# Edit by edit: a minibinder for an HPr family phosphocarrier protein

The target is an HPr family phosphocarrier protein from Eubacteriales, and the binder is a minibinder of 89 residues.

Target sequence: MKDFEYTVQDQLGIHARPAGQIAKLAKAHPDCEISFAKIGGSKTANAARVMALMSLGAKPGDVLHITVEGANEESVTTAMQELLNNEKL

Starting binder sequence: QYSILKELESGSFNFKEAKKFLKAVKKSKSDKKLLKKFLKAFDDVDEKTLEKLAKKLVKRHGKEAADFIKILFNSAGFLLVLAGIKAIQ

Predicted structure:
Amino acid sequence: MKDFEYTVQDQLGIHARPAGQIAKLAKAHPDCEISFAKIGGSKTANAARVMALMSLGAKPGDVLHITVEGANEESVTTAMQELLNNEKL
Amino acid sequence: QYSILKELESGSFNFKEAKKFLKAVKKSKSDKKLLKKFLKAFDDVDEKTLEKLAKKLVKRHGKEAADFIKILFNSAGFLLVLAGIKAIQ
């Protein structure tokens, strides 16, 4: 299992566009299970499900904990980190 | 490169109109089926199907459907309509 933290920058949080991008990446790697959670929150979202991601209610300044577990989890973790940084979630 | 979805992502929206849409949909079996297919396409990131169904919803319900879709695409508004979405599903 690999995990990392990400601080939300997007003023709209995890809205439909970034949620769709995250879900596309997760769906491209079906041999990994990828989860998003707010640190201090009680919900966990499967990253392949757009409405679950949006239901986290992430706001700018919130810290996300992302976990990746499965085959090729190191490369998938790097890809997710790059996606979040490049799109300035 | 015209897309109804791109227009709906950035517009202002009215929650009262979106609530009217959900009330109207609950009264029609065919509209419930259409909305369920739309929401599945949204959650599955099926952009082509999502575009087709968005056009049908807007054709049938006008501003009411447009405002619902705008809210769905805006994280700040999504949680406010989530209960109505769950009631239809």

Every structure, contact and change in binding described here was computed by a structure prediction model, not measured, and real binding may differ.

## Design 1: S30K

The first edit, S30K, was made on the starting design, which served as the first running best. The predicted change in binding was none, so the starting design stayed in place. S30 sat on helix 3 of the binder and had no lasting contact with the target. K30 had none either. The edit swapped a small polar side chain for a long, positively charged one, but with no target residue in reach, the new charge probably had nothing to act on.

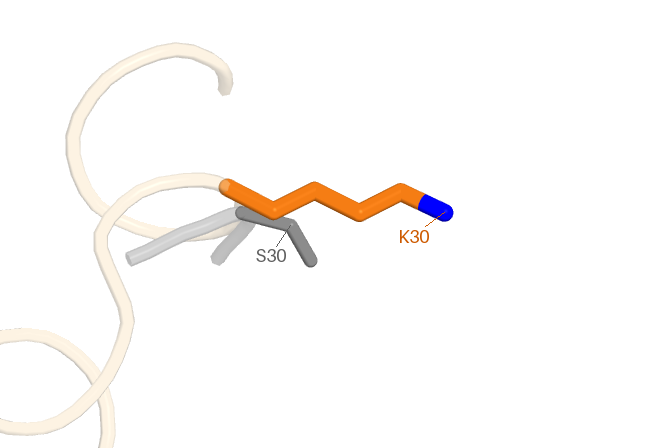
Close-up of S30K, with the old side chain in gray and the new one in orange; target residues would be blue, but none is close enough to be drawn. The close-ups each come from a single predicted structure, whose polar contacts are dashed; the text follows the consensus of the predictions, so the two can differ.

## Design 2: L72D

The edit L72D, on helix 5 of the binder, gave a binder that was likely looser than the running best, according to the prediction. It was not kept. L72 had made only slight contact with the target's A16 and M54. With D72, the model no longer placed the binder on the target with any confidence, so no new contacts can be read. A likely reason is that a charged side chain suits a place beside nonpolar A16 and M54 less well than a greasy leucine does.

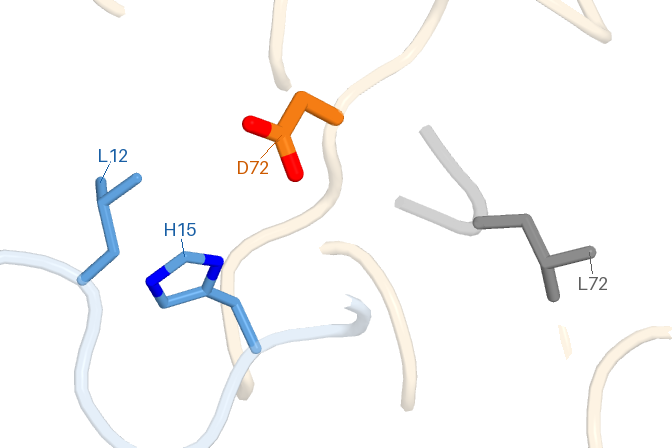
Close-up of L72D, with the variant laid onto the pose of the design it was made from, and the target's L12 and H15 drawn.

## Design 3: D44Y

D44Y, on helix 3 of the binder, was predicted to strengthen binding to the target, and it became the new running best. D44 had formed a salt bridge with the target's R49. Y44 gave up that charge pairing but kept hold of the same arginine, with a hydrogen bond to R49 and packing against it. The backbone of Y44 also formed a hydrogen bond to the target's K27. The gain may come from the size of the tyrosine: its large aromatic ring can cover the long arginine side chain, while its hydroxyl keeps some polar character.

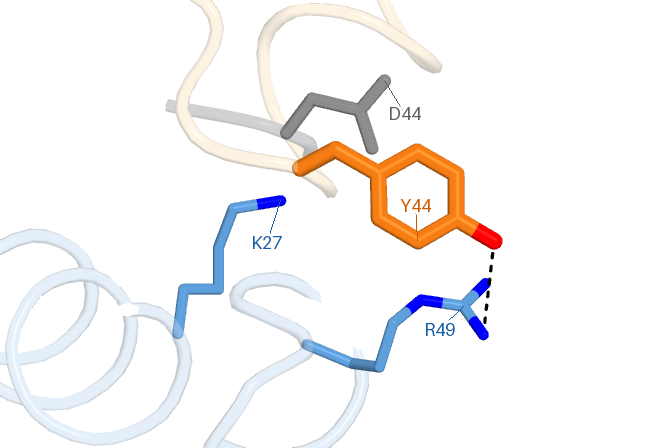
Close-up of D44Y, with the target's K27 and R49 drawn.

## Design 4: S10K

With Y44 now in the running best, the next edit was S10K, in a loop of the binder. The S10K variant looked, in the prediction, like neither a better nor a worse binder than the running best, and it was not carried forward. Neither S10 nor K10 held any steady contact with the target. As with S30K, a positive charge was added where it probably had no partner on the target, favorable or unfavorable.

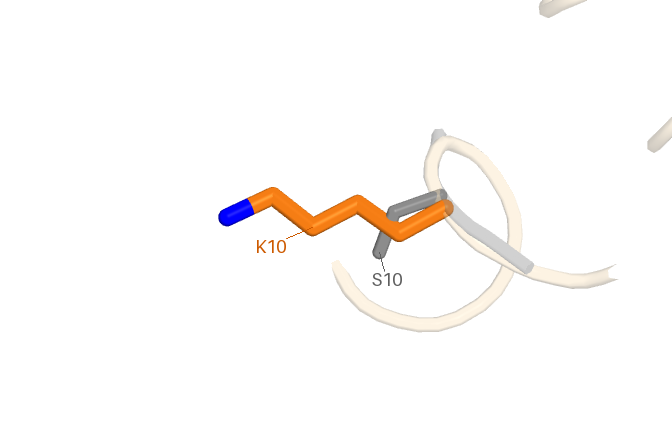
Close-up of S10K, where no target residue is close enough to be drawn.

## Design 5: A24K

A24K placed a lysine on helix 2 of the binder. The predicted change in binding was again none, and the running best was left as it was. A24 had not touched the target in any lasting way, and K24 did not reach it. (This is the binder's residue 24; the target has a K24 of its own, which matters later.) Exchanging a small nonpolar side chain for a long charged one appears to be tolerated here, probably because the position lies away from the interface.

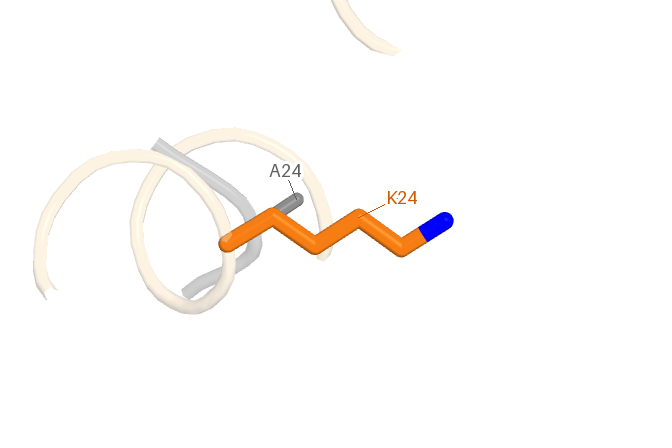
Close-up of A24K on the binder, where no target residue is close enough to be drawn.

## Design 6: S30K

S30K came up a second time, now on a running best that carried Y44. The binder was likely on par with the running best, by prediction, and the edit was not kept. Residue 30 on helix 3 remained out of lasting contact with the target, both as serine and as lysine. The change at position 44 had not altered that, so the earlier inference still fits: a charge with no target residue nearby has little to do.

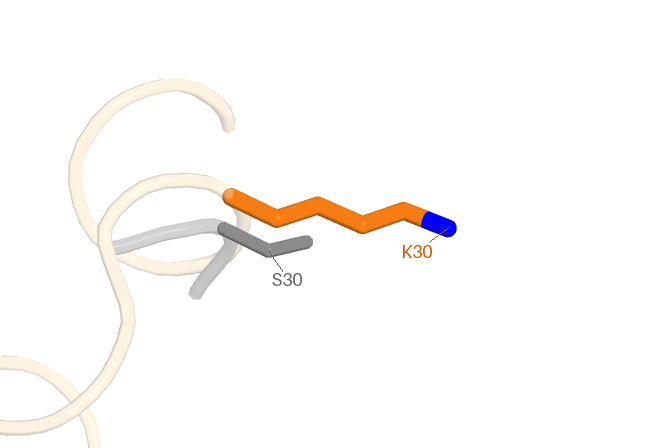
Close-up of S30K on the design carrying Y44, where no target residue is close enough to be drawn.

## Design 7: S75G

S75G, on helix 6 of the binder, was predicted to strengthen binding to the target. It was carried forward, so the running best now held both Y44 and G75. S75 had made only light contact with the target's L12 and H15. G75 also touched lightly, but on more residues: L12, I14, H15 and M54. Glycine has no side chain beyond a hydrogen, so it may let the two surfaces sit closer together. The contacts are slight in both cases, however, and do not fully account for the gain.

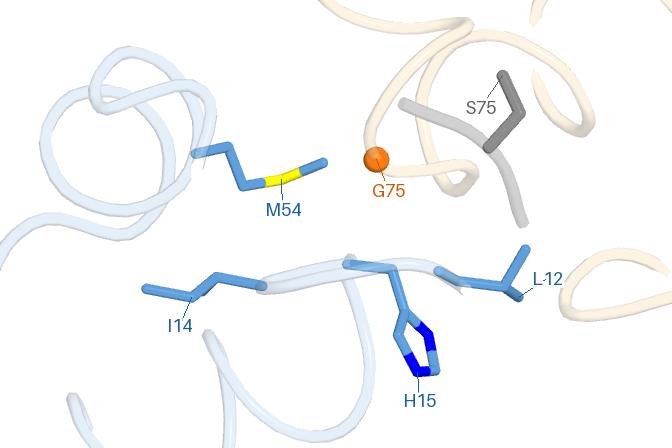
Close-up of S75G, with the old binder laid onto the new pose and the target's L12, I14, H15 and M54 drawn.

## Design 8: Y44D

Y44D returned position 44 on helix 3 to the aspartate of the starting design, this time with G75 present. The Y44D variant looked like a much worse binder than the running best in the prediction, and Y44 was retained. The tyrosine's packing and hydrogen bond on the target's R49 were gone, as was its backbone hydrogen bond to K27. D44 made only faint contact with those two residues, without the salt bridge seen in the starting design. The neighboring D43 also lost a backbone-to-backbone hydrogen bond with the target's V50. The small aspartate probably could not replace the surface that the tyrosine had covered.

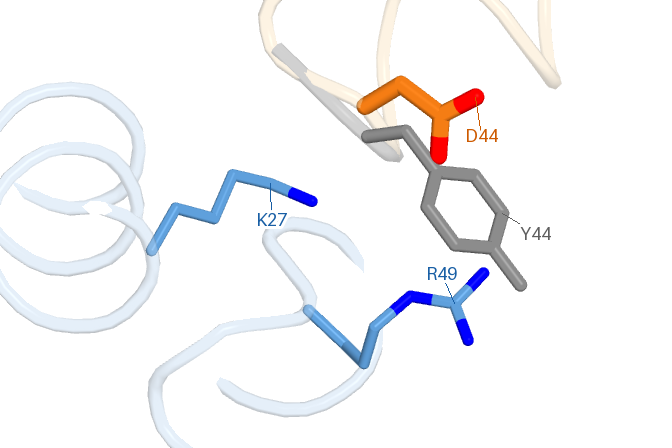
Close-up of Y44D, with the target's K27 and R49 drawn.

## Design 9: D43Y

D43Y changed the residue next door, also on helix 3. The predicted change in binding was a large decrease, and the edit was dropped. D43 had been heavily engaged: a salt bridge with the target's R49, packing on R49 and M51, side-chain hydrogen bonds to the backbone of V50 and M51, and a backbone-to-backbone hydrogen bond with V50. With Y43, the model gave no trustworthy placement of the binder. Tyrosine carries no negative charge to pair with R49, which probably contributed to the loss.

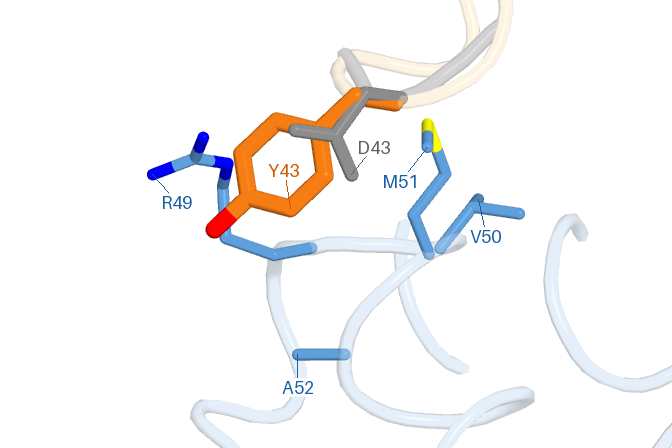
Close-up of D43Y, with the variant laid onto the pose of the design it was made from, and the target's R49, V50, M51 and A52 drawn.

## Design 10: S30K

S30K was tried once more, now on the running best with Y44 and G75. The binder was likely on par with the running best, as predicted, and S30 stayed. Neither side chain made a lasting contact with the target. Across three versions of the binder, this position on helix 3 behaved the same way, which supports reading it as a surface site whose charge matters little to this interface.

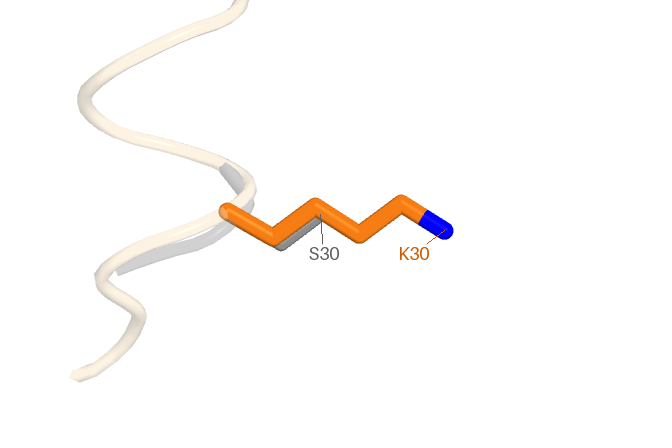
Close-up of S30K on the design carrying Y44 and G75, where no target residue is close enough to be drawn.

## Design 11: N74F

N74F, in the loop just before helix 6, was predicted to weaken binding to the target, and it was not kept. N74 had made light contact with the target's L12, H15 and M54. F74, though larger and more greasy, kept no steady contact with any target residue. The phenylalanine may simply have been too bulky for this spot. Added hydrophobic surface helps only if it can settle against the target, and here the model did not show that.

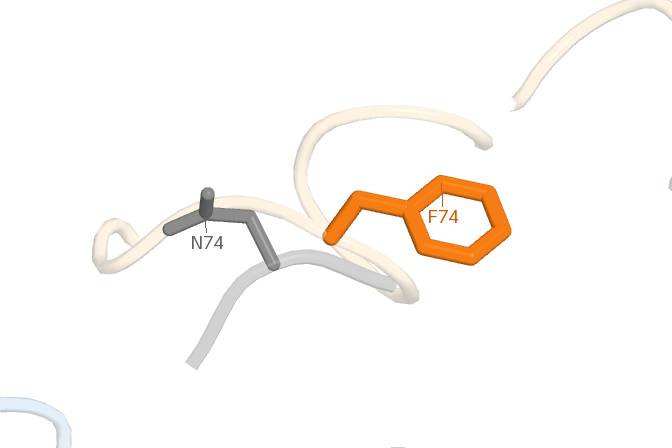
Close-up of N74F, with the old binder laid onto the new pose; no target residue is close enough to be drawn.

## Design 12: F78W

F78W exchanged one aromatic side chain for a larger one on helix 6. The F78W variant looked like a far worse binder than the running best, in the model's view, and F78 was kept. F78 had packed on the target's M51, M54 and S55. W78 packed instead on I14, H15 and M54, and its side chain formed a hydrogen bond to the backbone of L12. Elsewhere, the binder's V45 gained packing on K27 and its L82 on M54, but F73 lost a backbone-to-backbone hydrogen bond with A16. The larger ring was probably a poor fit for the site, and the new contacts did not make up for those lost.

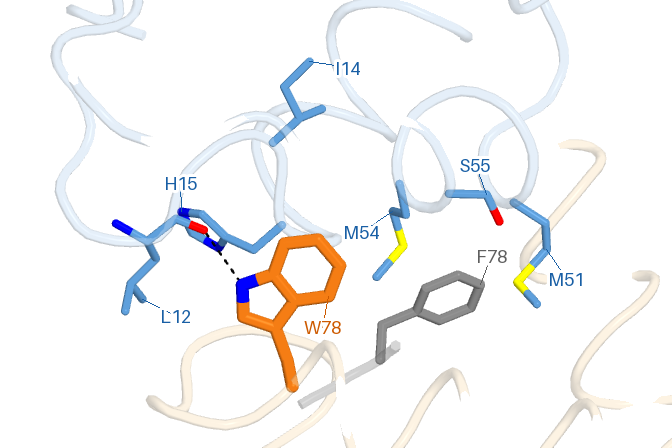
Close-up of F78W, with the target's L12, I14, H15, M51, M54 and S55 drawn.

## Design 13: F78H

F78H tested a smaller, more polar ring at the same position. The predicted change in binding was a large decrease, and the running best was unchanged. H78 kept its packing on the target's M54 but lost M51 and S55, and F73 again lost its backbone-to-backbone hydrogen bond with A16. Histidine is less greasy than phenylalanine, so it probably suits the methionines here less well. Together with F78W, this suggests that both the size and the nonpolar character of F78 matter.

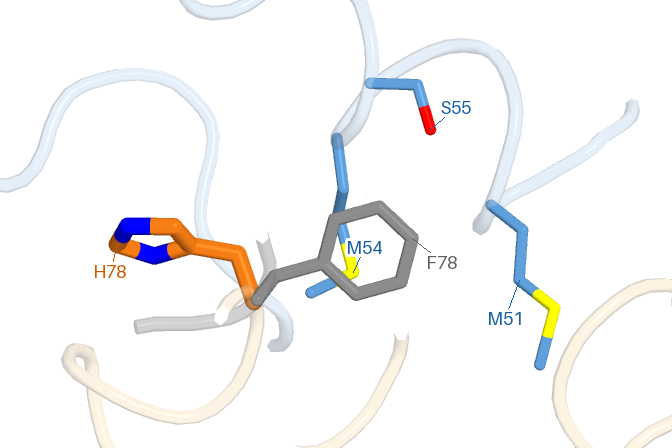
Close-up of F78H, with the target's M51, M54 and S55 drawn.

## Design 14: D43W

D43W put the largest aromatic side chain at position 43 on helix 3. The binder was likely far looser than the running best, by prediction, and D43 remained. The edit removed the residue that had bridged to the target's R49 and bonded to the backbone of V50 and M51, and the model could not settle on a binding pose. Tryptophan, like tyrosine, has no negative charge to offer R49, so the same inference covers both.

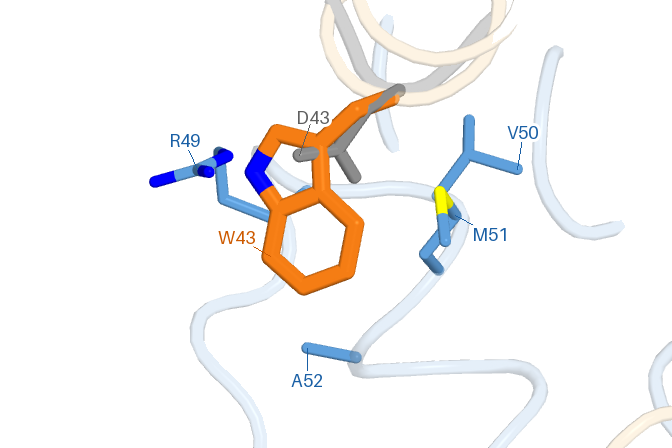
Close-up of D43W, with the variant laid onto the pose of the design it was made from, and the target's R49, V50, M51 and A52 drawn.

## Design 15: L79Y

L79Y, on helix 6 of the binder, was predicted to weaken binding to the target, and it was set aside. L79 had packed on the target's S55. Y79 appeared to do more: it packed on both S55 and G57, and its side chain formed hydrogen bonds to the backbone of both. The listed contacts therefore do not explain the result. It is a useful reminder that a longer list of contacts need not mean a better predicted binder.

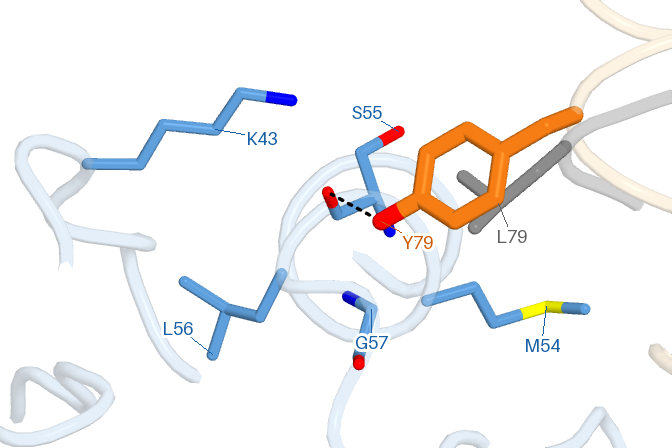
Close-up of L79Y, with the target's K43, M54, S55, L56 and G57 drawn.

## Design 16: D43L

D43L replaced the aspartate on helix 3 with a nonpolar side chain of moderate size. The D43L variant looked, in the prediction, like a far worse binder than the running best, and it was not carried forward. Once more, the model found no dependable pose. Leucine is much smaller than tryptophan, so bulk alone is an unlikely explanation. What the failed replacements shared was the loss of the negative charge facing the target's R49.

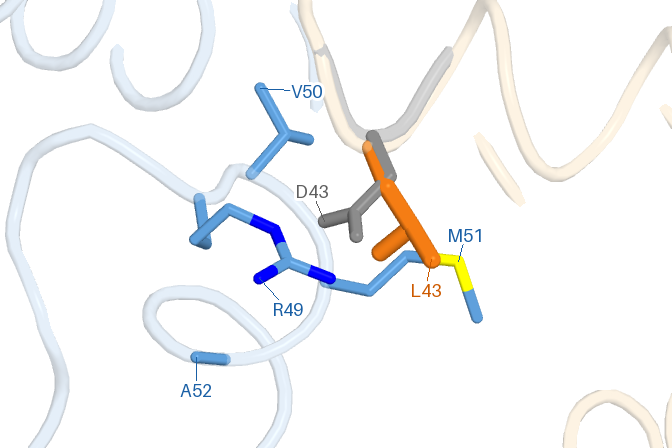
Close-up of D43L, with the variant laid onto the pose of the design it was made from, and the target's R49, V50, M51 and A52 drawn.

## Design 17: D43I

D43I tried the branched relative of leucine at the same position. The predicted change in binding was a large decrease, and D43 stayed in the running best. The pose was again too uncertain for contacts to be read. Isoleucine can neither pair with the target's R49 through charge nor form side-chain hydrogen bonds to the backbone of V50 and M51, so the loss of those polar contacts is a reasonable explanation.

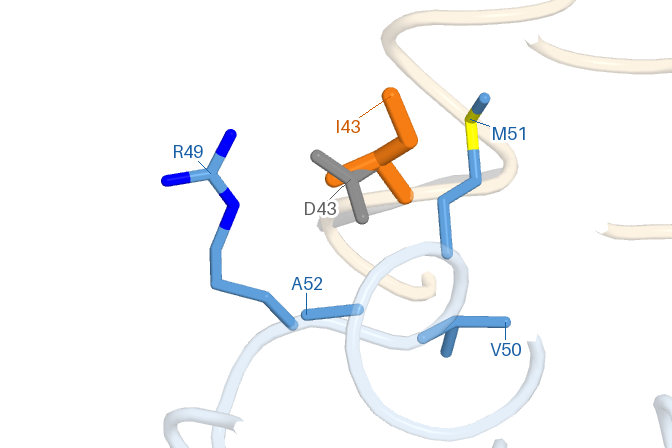
Close-up of D43I, with the variant laid onto the pose of the design it was made from, and the target's R49, V50, M51 and A52 drawn.

## Design 18: E9K

E9K reversed a charge on helix 1 of the binder. The binder was likely looser than the running best, according to the prediction, and E9 was kept. E9 had only brushed against the target's R17, and K9 had no steady contact. Elsewhere, the binder's L39 gained packing on M51, while F73 lost its backbone-to-backbone hydrogen bond with A16. A lysine near R17 puts two positive charges in the same area, which may be part of the reason.

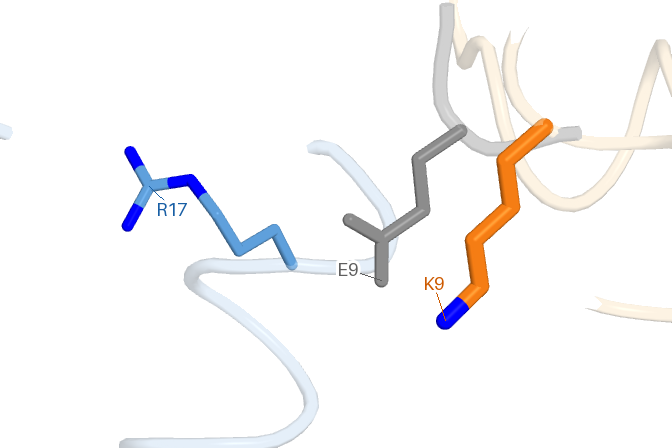
Close-up of E9K, with the target's R17 drawn.

## Design 19: I71A

I71A shortened a nonpolar side chain on helix 5. It was predicted to strengthen binding to the target, and it became part of the running best. Neither I71 nor A71 had a steady contact with the target, so the contacts do not explain the gain. Any effect would have to be indirect, and the prediction does not show what it was.

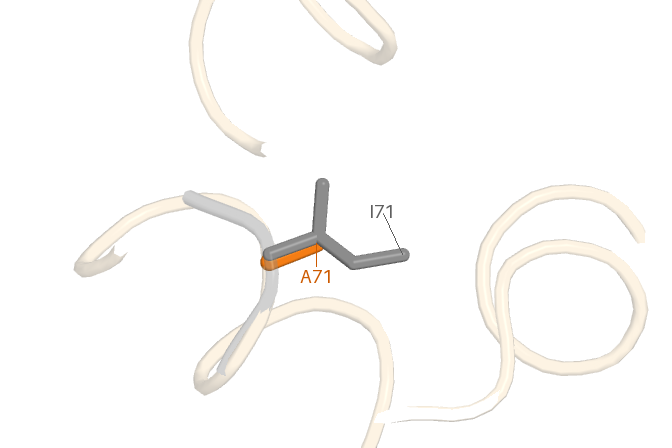
Close-up of I71A, where no target residue is close enough to be drawn.

## The final design

The last running best is the overall best: the starting binder with D44Y, S75G and I71A. It was predicted to bind far better than the starting design, and the model placed it on the target with confidence.

Final binder sequence: QYSILKELESGSFNFKEAKKFLKAVKKSKSDKKLLKKFLKAFDYVDEKTLEKLAKKLVKRHGKEAADFIKALFNGAGFLLVLAGIKAIQ

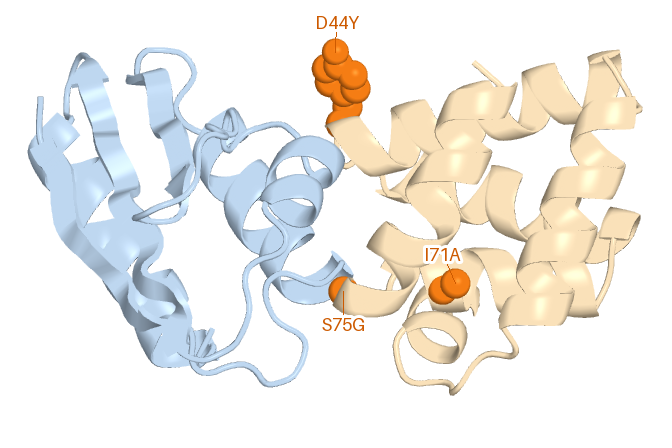
The whole final complex, with the target in pale blue, the binder in pale orange, and the side chains that differ from the start shown as orange spheres.

## What this target wants from a binder

The predictions favor a binder that meets the target's R49 with two neighboring residues on helix 3. Position 43 calls for aspartate: tyrosine, tryptophan, leucine and isoleucine were all predicted to be far worse. No other acidic or polar side chain was tried there, so the separate roles of charge and hydrogen bonding remain open. Position 44 favors tyrosine over aspartate, a preference seen in both directions of the swap.

The target's A16, V50, M51 and M54 offer a mostly nonpolar surface. In the final model F42 packs on all four, F73 holds A16, and F78 covers M51, M54 and S55. Only F78 was tested, and phenylalanine was favored over both the larger tryptophan and the more polar histidine. At its edge, leucine was favored over tyrosine at position 79, for reasons the contacts do not show. Toward the target's K24, V45 packs and E47 adds a salt bridge; neither was edited, so their value is inferred from contacts alone.

Near the target's L12 and H15, the predictions favor little bulk: glycine over serine at 75, and asparagine over phenylalanine at 74. They also advise against aspartate at 72 and lysine at 9, near the target's R17. Lysines at 10, 24 and 30, away from the interface, made no predicted difference. The gain from alanine at 71 is best taken as a result without a known cause.